Nanobody variants against a DUF3060 domain-containing protein

The target was a DUF3060 domain-containing protein from the Brucella/Ochrobactrum group.

Target sequence: MLKIALLAGSLTLLAAPSSFADEQTIEGVGLGREITCTSGDVGIYGAENNVKLKGECGHVTIHGVSHTVTFENARKLSVSGTDNTVSGGATQNLIVEVSNNQVTATLKKGTDPSILEVSGAENIVNVKVDGPSQFDVSGANHQVTWSLAGGSAEPTISISGADNDVTKAE

Starting nanobody (VHH) sequence: EVQLVESGGGLVQPGGSLTLSCAASGFTVGISPMAWYRQAPGKKRELVAGINTDGSTVYMDSVKGRFTISRDNAKNSVYLQMNSLRAEDTAVYYCAALVGLGGYKFYWGQGTLVTVSS

This is the structural model for those sequences.
């Protein structure tokens, strides 16, 4: 059943909701979209799509080549592919894989500590840590820069692979 | 299995024209977003043109008005008409497809070389 909430104050091309297709999907090449979430999942597939996500998203999946995505809140954010640029607000779980992705976000715990996973090669990740968190950085030549929101505990950090740079800012 | 086979590349003089073809198998072109990319020596692969399932198209700025992407669903094929060719259009051209529902993958052909010789 695709669950599509009526989205006040947003320009969106959405159909009414159902639960078996609980993902709003953007699939194409060079599309521009603005999506307002109300706890639902969003999938962005293909190449060169420019997407603005507003509100509270569930799992946001970004797969492909050279997408540009902004978001406000996502429970989980998965970035897979090459040369994607993703920036925004807060997520509990951030997964960045494959190569040359550039991601900026706040890691904000939910009931459990937040998670950052980075794998593949040459990904650039900048995170602000707001609450307990765990980083797992593997692969090669990643640049991960993190800072703490006031009063937050430092992340537990696991680094493997080659030439990965995981550095506290400030 | 999914295959994309490009053809139609070659050597052409500036101001000339070429038509690139992409024959697809293992999926239906009409229900998949399709694109042409190119890669010149020492440069990153870049989107040249795309065509979405609703027929909407996108072009990089430098090719607008010169290049046209189209598809023929009966032949399961995508084309790139390239007119008024310039030296900077010299590159290997790749056909690409977004295939699947809910678990999409981006597939690439092996490429066809276009050389625009001044």
């Amino acid at each position: 059943m695709l669950k599509i909430a009526l989205l006040a104050g947003s320009l969106t091309l959405l159909a009414a909701p159902s639960s078996f297709a609980d993902e709003q999907t953007i699939e194409g090449v060079g599309l521009g979209r603005e999506i307002t979430c109300t706890s639902g999942d969003v999938g962005i597939y293909g190449a060169e799509n420019n997407v603005k996500l507003k509100g509270e998203c569930g799992h946001v999946t970004i797969h492909g080549v050279s997408h540009t995505v902004t978001f406000e809140n996502a429970r989980k954010l998965s970035v897979s592919g090459t040369d994607n640029t993703v920036s925004g607000g807060a997520t509990q779980n951030l997964i960045v894989e494959v190569s040359n992705n550039q991601v900026t976000a706040t890691l904000k715990k939910g009931t459990d500590p937040s998670i950052l996973e980075v794998s593949g090669a040459e990904n650039i990740v900048n995170v602000k840590v707001d609450g307990p968190s765990q980083f797992d950085v593997s692969g090669a030549n990643h640049q991960v820069t993190w800072s703490l929101a006031g009063g937050s505990a430092e992340p537990t950090i696991s680094i493997s692979g080659a030439d990965n740079d995981v550095t506290k800012a400030e | 299995e999914v295959q994309l086979v490009e053809s139609g590349g070659g050597l052409v003089q500036p101001g000339g024209s070429l038509t690139l073809s992409c024959a697809a198998s293992g999926f239906t072109v009409g229900i998949s977003p399709m694109a042409w990319y190119r890669q010149a020596p020492g440069k990153k692969r870049e989107l040249v043109a795309g065509i979405n399932t609703d027929g909407s198209t996108v072009y990089m700025d430098s090719v607008k008005g010169r290049f046209t992407i189209s598809r023929d669903n009966a032949k399961n094929s995508v084309y790139l008409q390239m007119n008024s060719l310039r030296a900077e259009d010299t590159a290997v051209y790749y056909c690409a497809a977004l295939v699947g529902l809910g678990g999409y993958k981006f597939y690439w052909g092996q490429g066809t070389l276009v050389t625009v010789s001044s």

The site on the target comprised strand residues T25, E27, G28, V29, Y45 and H63, and loop residues G30, L31, G46, A47, E48, G64 and V65. Numbering ran sequentially along each chain, without an antibody scheme. All structures and outcomes here came from computation, and none from experiment.

In the starting nanobody, P33 and A35 of CDR1 lay against target G28 and V29, respectively, and framework L47 touched target V29 and E48. N52 and V58 of CDR2 met the target stretch from V29 to L31. L98, Y104 and F106 of CDR3 together covered target T25, E27 and Y45 through A47.

Trial 1 made P33→N/F106→Y, and by the model the variant was less likely to bind than the start. Binder P33 had rested on target G28, and F106 on target G46 and A47. Both substitutions added polar groups where those contacts had been, but the variant could not be placed reliably and neither could be blamed alone. The start was retained.

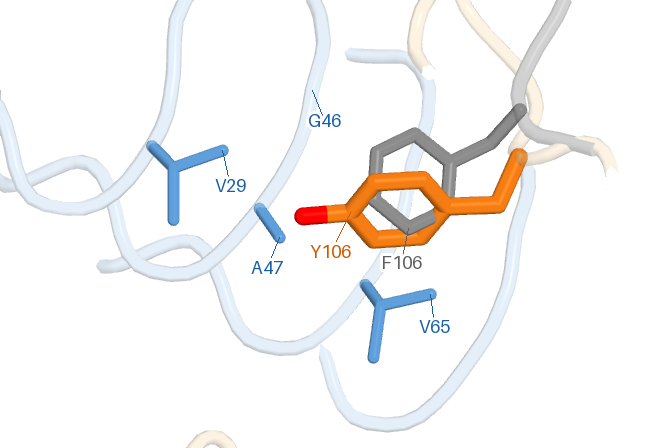
Binder F106→Y is laid onto the earlier pose near target V29, G46, A47 and V65, with the old side chain gray, the new one orange and target residues blue. Here and below, any dashes link polar atoms that lie close in one sampled model; only those that persist from model to model count as bonds in the text.

Trial 2, N52→E in CDR2, left the nanobody far less likely to bind in the model. The asparagine had hydrogen-bonded to the backbone of target V29 and leaned on target L31. No dependable complex emerged with glutamate, which is longer, carries a negative charge and lacks the amide hydrogens that can bond to a backbone carbonyl.

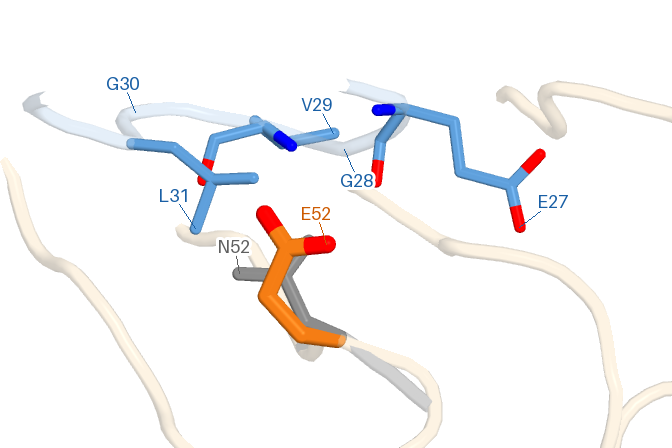
Binder N52→E is overlaid on the earlier pose beside target E27 through L31.

Trial 3 introduced L98→N/G100→Y in CDR3, which the model judged more likely to bind. Binder L98 had lain against target E27, Y45 and G46, whereas N98 kept the G46 contact and hydrogen-bonded to E27. An amide plausibly suited that carboxylate better than a hydrocarbon did. Position 100 made no consistent target contact before or after, although replacing glycine might have stiffened the loop, so the credit could not be divided. Both substitutions were carried forward.

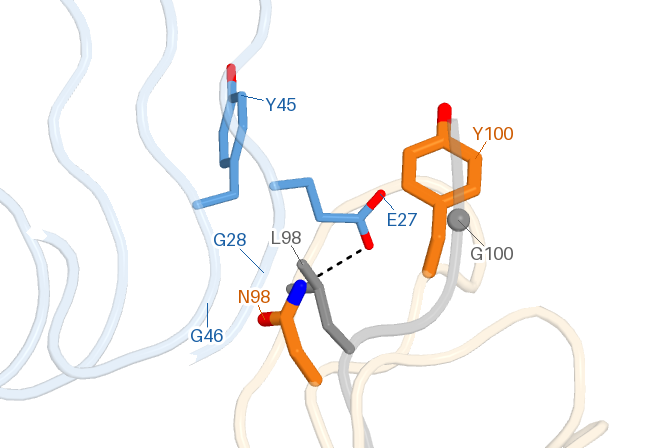
Binder L98→N/G100→Y is shown with target E27, G28, Y45 and G46.

In trial 4, Y104→Q was predicted to be about as likely to bind as the best design so far. Glutamine gave up the tyrosine's contact with target E27, but still touched target Y45 and kept its own backbone hydrogen bond to target H63. The aromatic ring therefore seemed dispensable in this background. With no gain from the change, Y104 stayed.

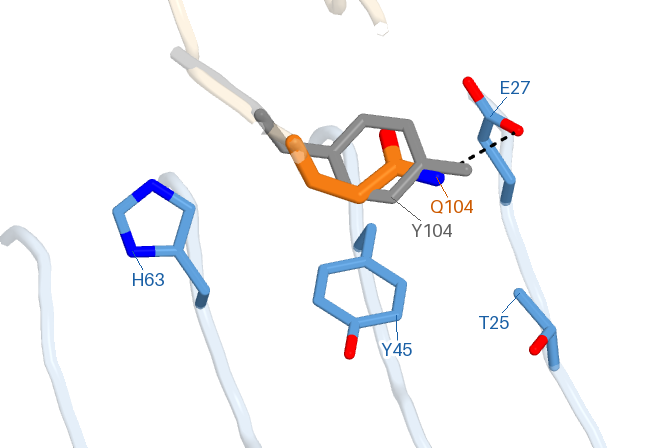
Binder Y104→Q appears beside target T25, E27, Y45 and H63.

Trial 5 tested N52→Y, and the model rated binding far less likely. In the best design so far, binder N52 sat against target G28 while bonding to the backbone of target V29. The tyrosine variant had no reliable placement, perhaps because a large ring could not fit so near the target's main chain.

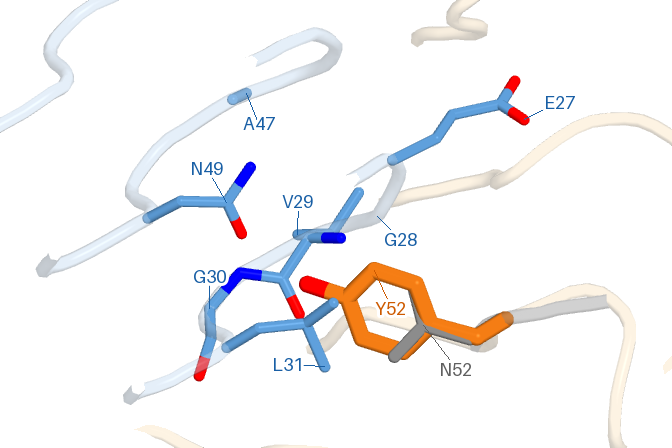
Binder N52→Y is laid onto the earlier pose among target E27 through L31, A47 and N49.

With N98→Y/F106→L in trial 6, the design became far less likely to bind, by the model. Binder N98 had bonded to target E27 and touched G46, while F106 had covered target G46, A47 and V65. The new contacts could not be established. Extra bulk at 98, loss of the flat ring at 106, or both could have been responsible.

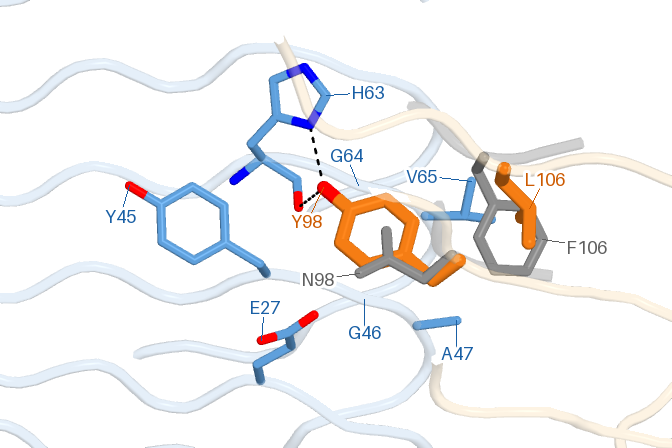
Binder N98→Y/F106→L is shown with target E27, Y45 through A47 and H63 through V65.

Trial 7 combined M34→I/N52→V and was computed to be far less likely to bind. Binder M34 in CDR1 had only grazed target V29, whereas N52 had bonded to its backbone. No trustworthy arrangement was found for the variant. Valine's side chain cannot form that hydrogen bond, but a change at 34, which usually faces the nanobody core, might also have disturbed CDR1.

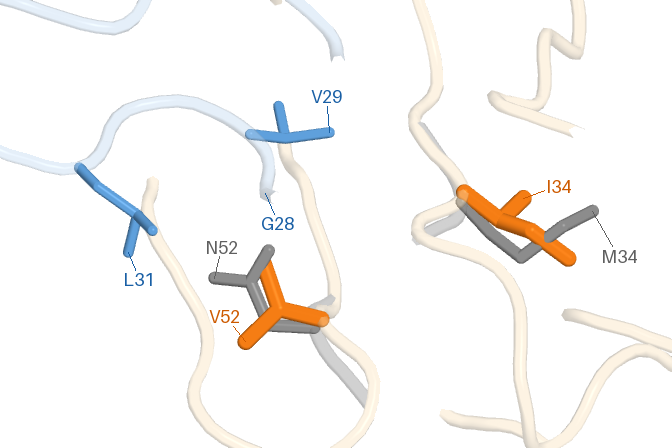
Binder M34→I/N52→V is superimposed on the earlier pose near target G28, V29 and L31.

For trial 8, N52→Q, the prediction was a design less likely to bind. Glutamine preserved the hydrogen bond to the backbone of target V29, but lay against target L31 instead of G28, and binder V58 lost its contact with target V29. Keeping the amide probably made this loss milder than the preceding ones at 52, while the extra methylene appeared to shift the local fit.

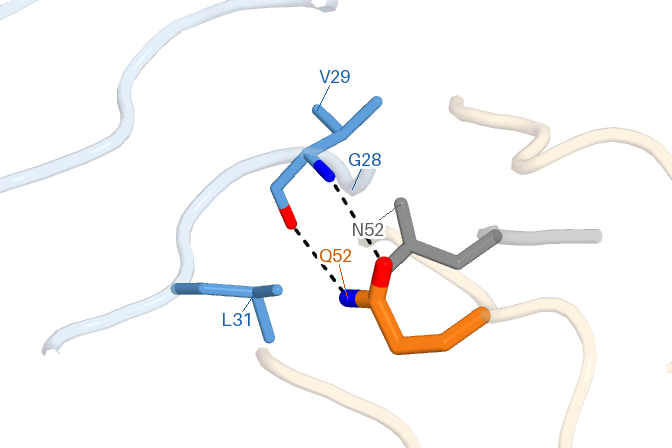
Binder N52→Q is drawn next to target G28, V29 and L31.

Trial 9 made N52→M, which the model found far less likely to bind. The asparagine's contacts with target G28 and V29 gave way to an uncertain placement. Methionine is close to glutamine in length but has no amide, so the comparison suggested that hydrogen bonding mattered here as well as size.

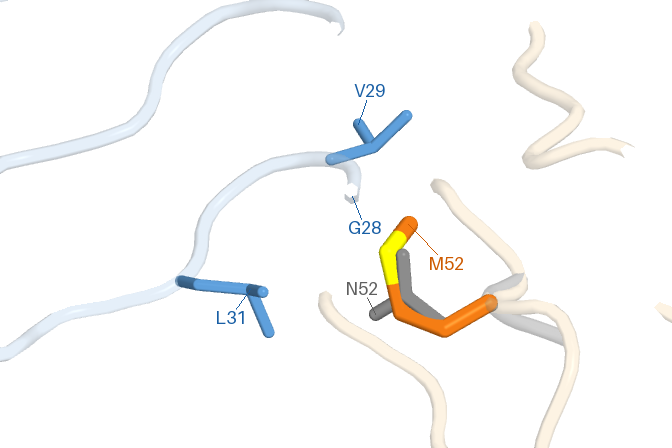
Binder N52→M is laid onto the earlier pose beside target G28, V29 and L31.

In trial 10, P33→R made binding far less likely according to the model. The compact proline had fitted against target E27 and G28, and the arginine variant yielded no credible complex. Although arginine could in principle pair with E27, there was probably too little room for it over the strand.

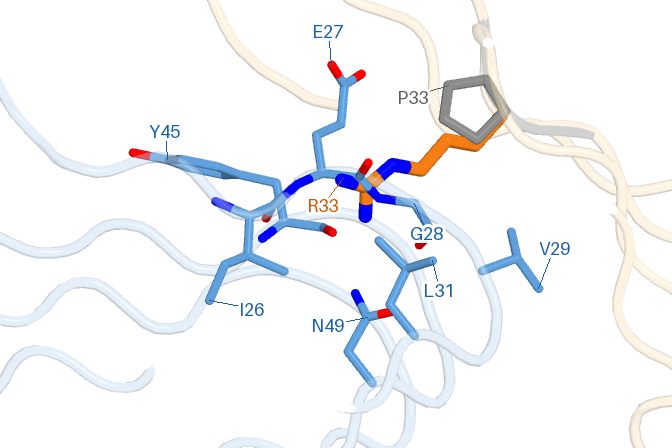
Binder P33→R is overlaid on the earlier pose with target I26 through V29, L31, Y45 and N49.

Trial 11 paired G50→N/F106→Y, and the result was far less likely to bind, by the model. Binder G50 in CDR2 had just brushed target V29, and F106 had lain over target G46, A47 and V65. The variant could not be positioned with confidence. A side chain at 50 may have crowded V29, and a hydroxyl at 106 may have suited the nonpolar patch poorly, but neither was tested alone.

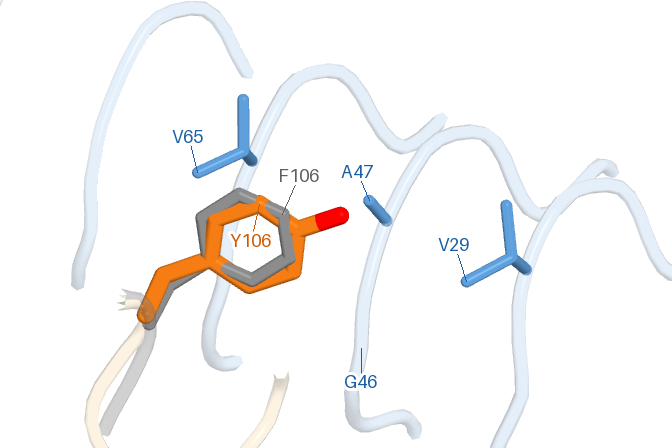
Binder F106→Y is superimposed on the earlier pose near target V29, G46, A47 and V65.

Trial 12, F106→W, gave a design that the model considered more likely to bind. Tryptophan kept the contacts with target G46, A47 and V65 and also reached target V29, while binder Y104 picked up a contact with target T25. The broader ring seemed to cover more of the nonpolar surface. W106 joined N98 and Y100 in the best design so far.

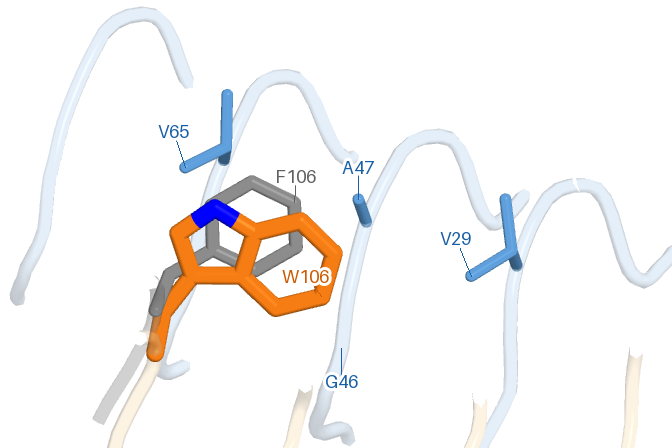
Binder F106→W is shown against target V29, G46, A47 and V65.

Trial 13 introduced A35→V/V58→F, and predicted binding became far less likely. Binder A35 and V58 had both pressed against target V29, with V58 also touching target G30. Their replacements had no well-defined contacts. Both remained hydrophobic but were larger, which suggested that at least one overfilled the space around V29.

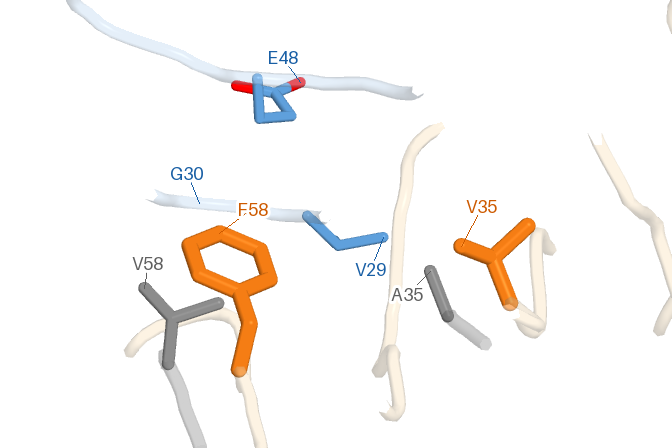
Binder A35→V/V58→F appears with target V29, G30 and E48.

In trial 14, P33→G/N98→D made the nanobody more likely to bind, by the model. Where proline had rested on target E27 and G28, binder G33 hydrogen-bonded to E27 through its backbone, which in glycine has the NH that proline lacks. Binder N98 had by then been bonding to target E27 and the backbone of G46, and touching Y45 and G46. D98 kept the G46 interactions, let go of E27 and Y45, and bonded to target H63. Binder Y104 lost its hydrogen bond to target E27.

The substitutions may have complemented each other, with the glycine backbone satisfying the target's glutamate while aspartate turned toward its histidine. Their effects were not separated, and both were carried forward.

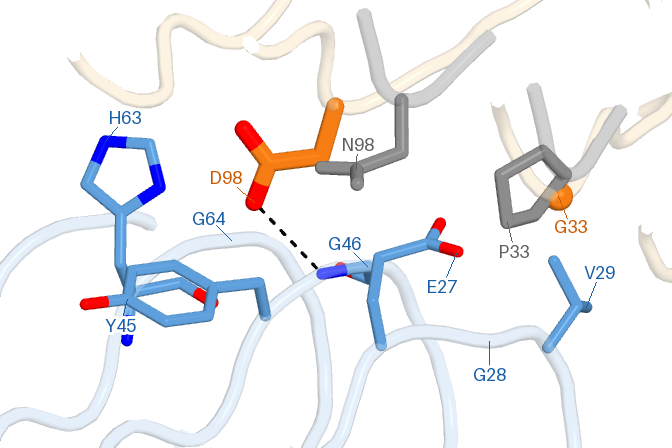
Binder P33→G/N98→D is shown with target E27 through V29, Y45, G46, H63 and G64.

Trial 15 tested V58→L/Y104→L, which came out of the model far less likely to bind. Binder V58 had touched target V29 and G30, and Y104 had spread across target E27, Y45 and H63, with a backbone hydrogen bond to H63. No reliable complex remained. Leucine may have been too long at 58 or a poor match for the partly polar surface at 104.

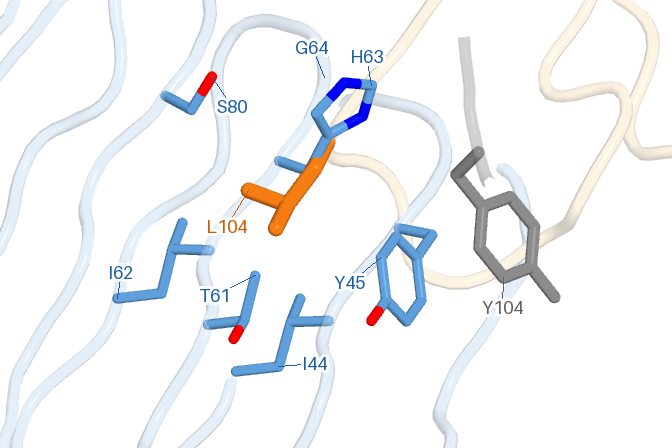
Binder Y104→L is laid onto the earlier pose near target I44, Y45, T61 through G64 and S80.

Trial 16 made S32→R/M34→Y in CDR1, and the model rated the variant far less likely to bind. Binder S32 had scarcely reached target E27, whereas R32 lay against it and formed a salt bridge. Position 34 only skimmed target V29 in either form. However, binder G33 lost its bond to target E27, A35 its contact with target V29, and D98 its bond to the backbone of target G46. Binder D98 also ended up near the like charge of target E27. The salt bridge apparently did not repay this wider disruption.

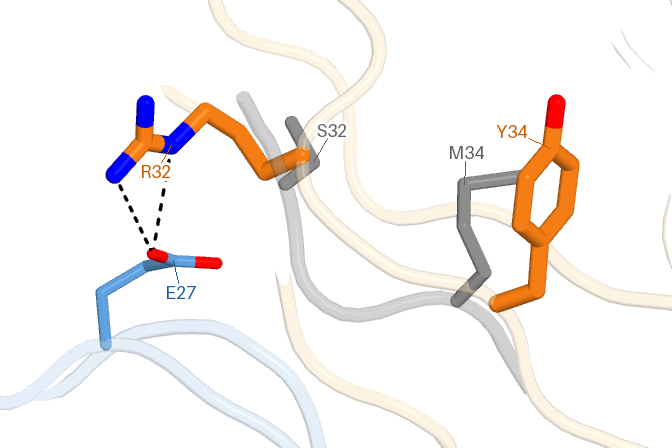
Binder S32→R/M34→Y is drawn with target E27.

Trial 17, W106→F, was more likely to bind than the best design so far, by the model. Tryptophan at this stage touched target G46, A47 and V65 but no longer V29. Phenylalanine lay on target A47, G64 and V65, and binder framework residue Y37 lost its contact with V65. These contacts did not clearly explain the gain. The contrast with trial 12 suggested that the preferred ring depended on binder positions 33 and 98, which had changed in between. F106 was kept.

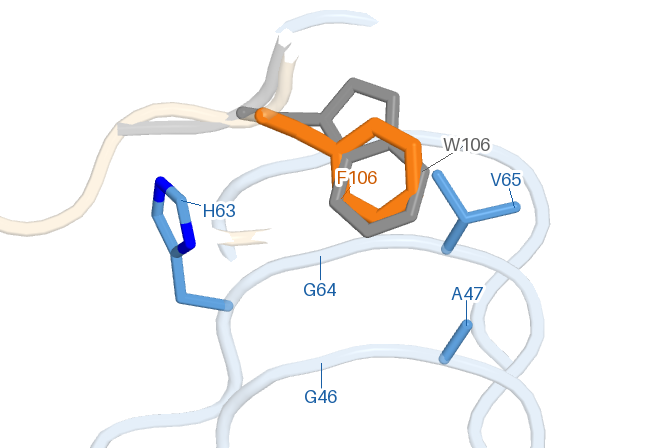
Binder W106→F is shown beside target G46, A47, H63, G64 and V65.

Trial 18 combined N52→S/Y104→L, and the model made binding far less likely. Binder N52 had held target G28 and the V29 backbone, and Y104 had covered target E27, Y45 and H63. The variant's placement was unresolved. Serine may have been too short to keep the hydrogen bond, and leucine at 104 again came with a second substitution, leaving its own effect unknown.

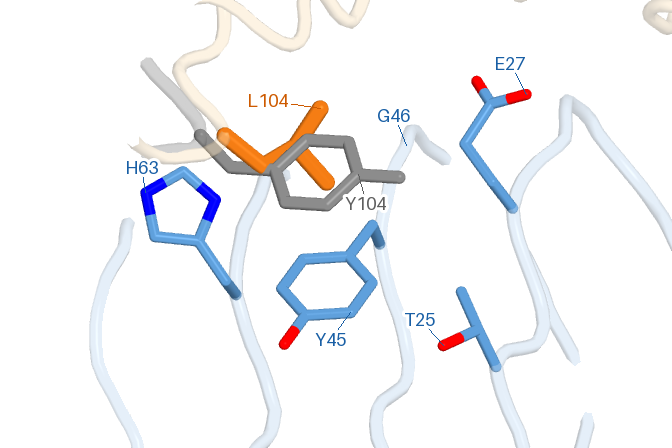
Binder Y104→L is overlaid on the earlier pose with target T25, E27, Y45, G46 and H63.

The best design overall was that of trial 17. It differed from the start by P33→G/L98→D/G100→Y, had a confidently predicted interface, and was far more likely to bind than the start, by the model.

Final sequence: EVQLVESGGGLVQPGGSLTLSCAASGFTVGISGMAWYRQAPGKKRELVAGINTDGSTVYMDSVKGRFTISRDNAKNSVYLQMNSLRAEDTAVYYCAADVYLGGYKFYWGQGTLVTVSS

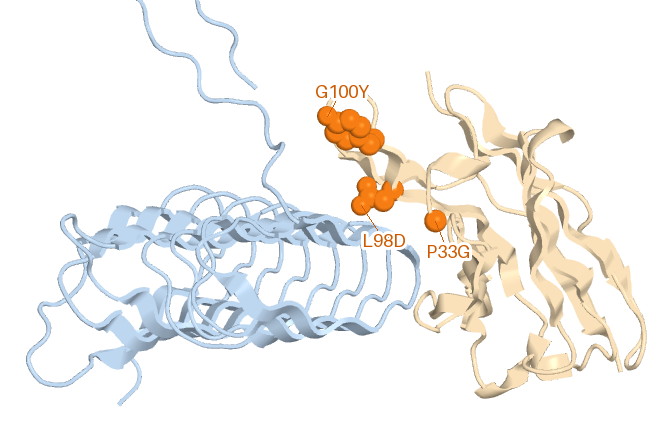
The whole final complex is shown with the target pale blue, the binder pale orange and the side chains that differ from the start as orange spheres.

Taken together, the predictions favored a binder that approached this glycine-rich surface closely and made hydrogen bonds with compact residues. The clearest preference was for asparagine at binder position 52, against target G28 and the backbone of V29. Binder G33 and D98 were favored as a pair, the first bonding to target E27 and the second to target H63 and the G46 backbone. Binder Y100 was carried along without a demonstrated role.

Around these bonds, the favored design enclosed target V29 with the aliphatic binder residues A35, L47 and V58. Position 106 did best with an aromatic ring over target A47 and V65, and with phenylalanine once G33 and D98 were present. Position 104 supplied a backbone bond to target H63 and a side chain against target Y45, where glutamine had matched tyrosine in an earlier background. The binder framework also took part, with Y37 touching target A47 and bonding to E48, and W108 resting on target V65.

The predictions argued against every replacement tried for binder N52 and against arginine at 33. With less certainty, because the substitutions came in pairs, they also disfavored added bulk at 35, 50, 58 or 98, leucine at 104, leucine or tyrosine at 106, and a salt bridge gained at the expense of the existing backbone hydrogen bonds.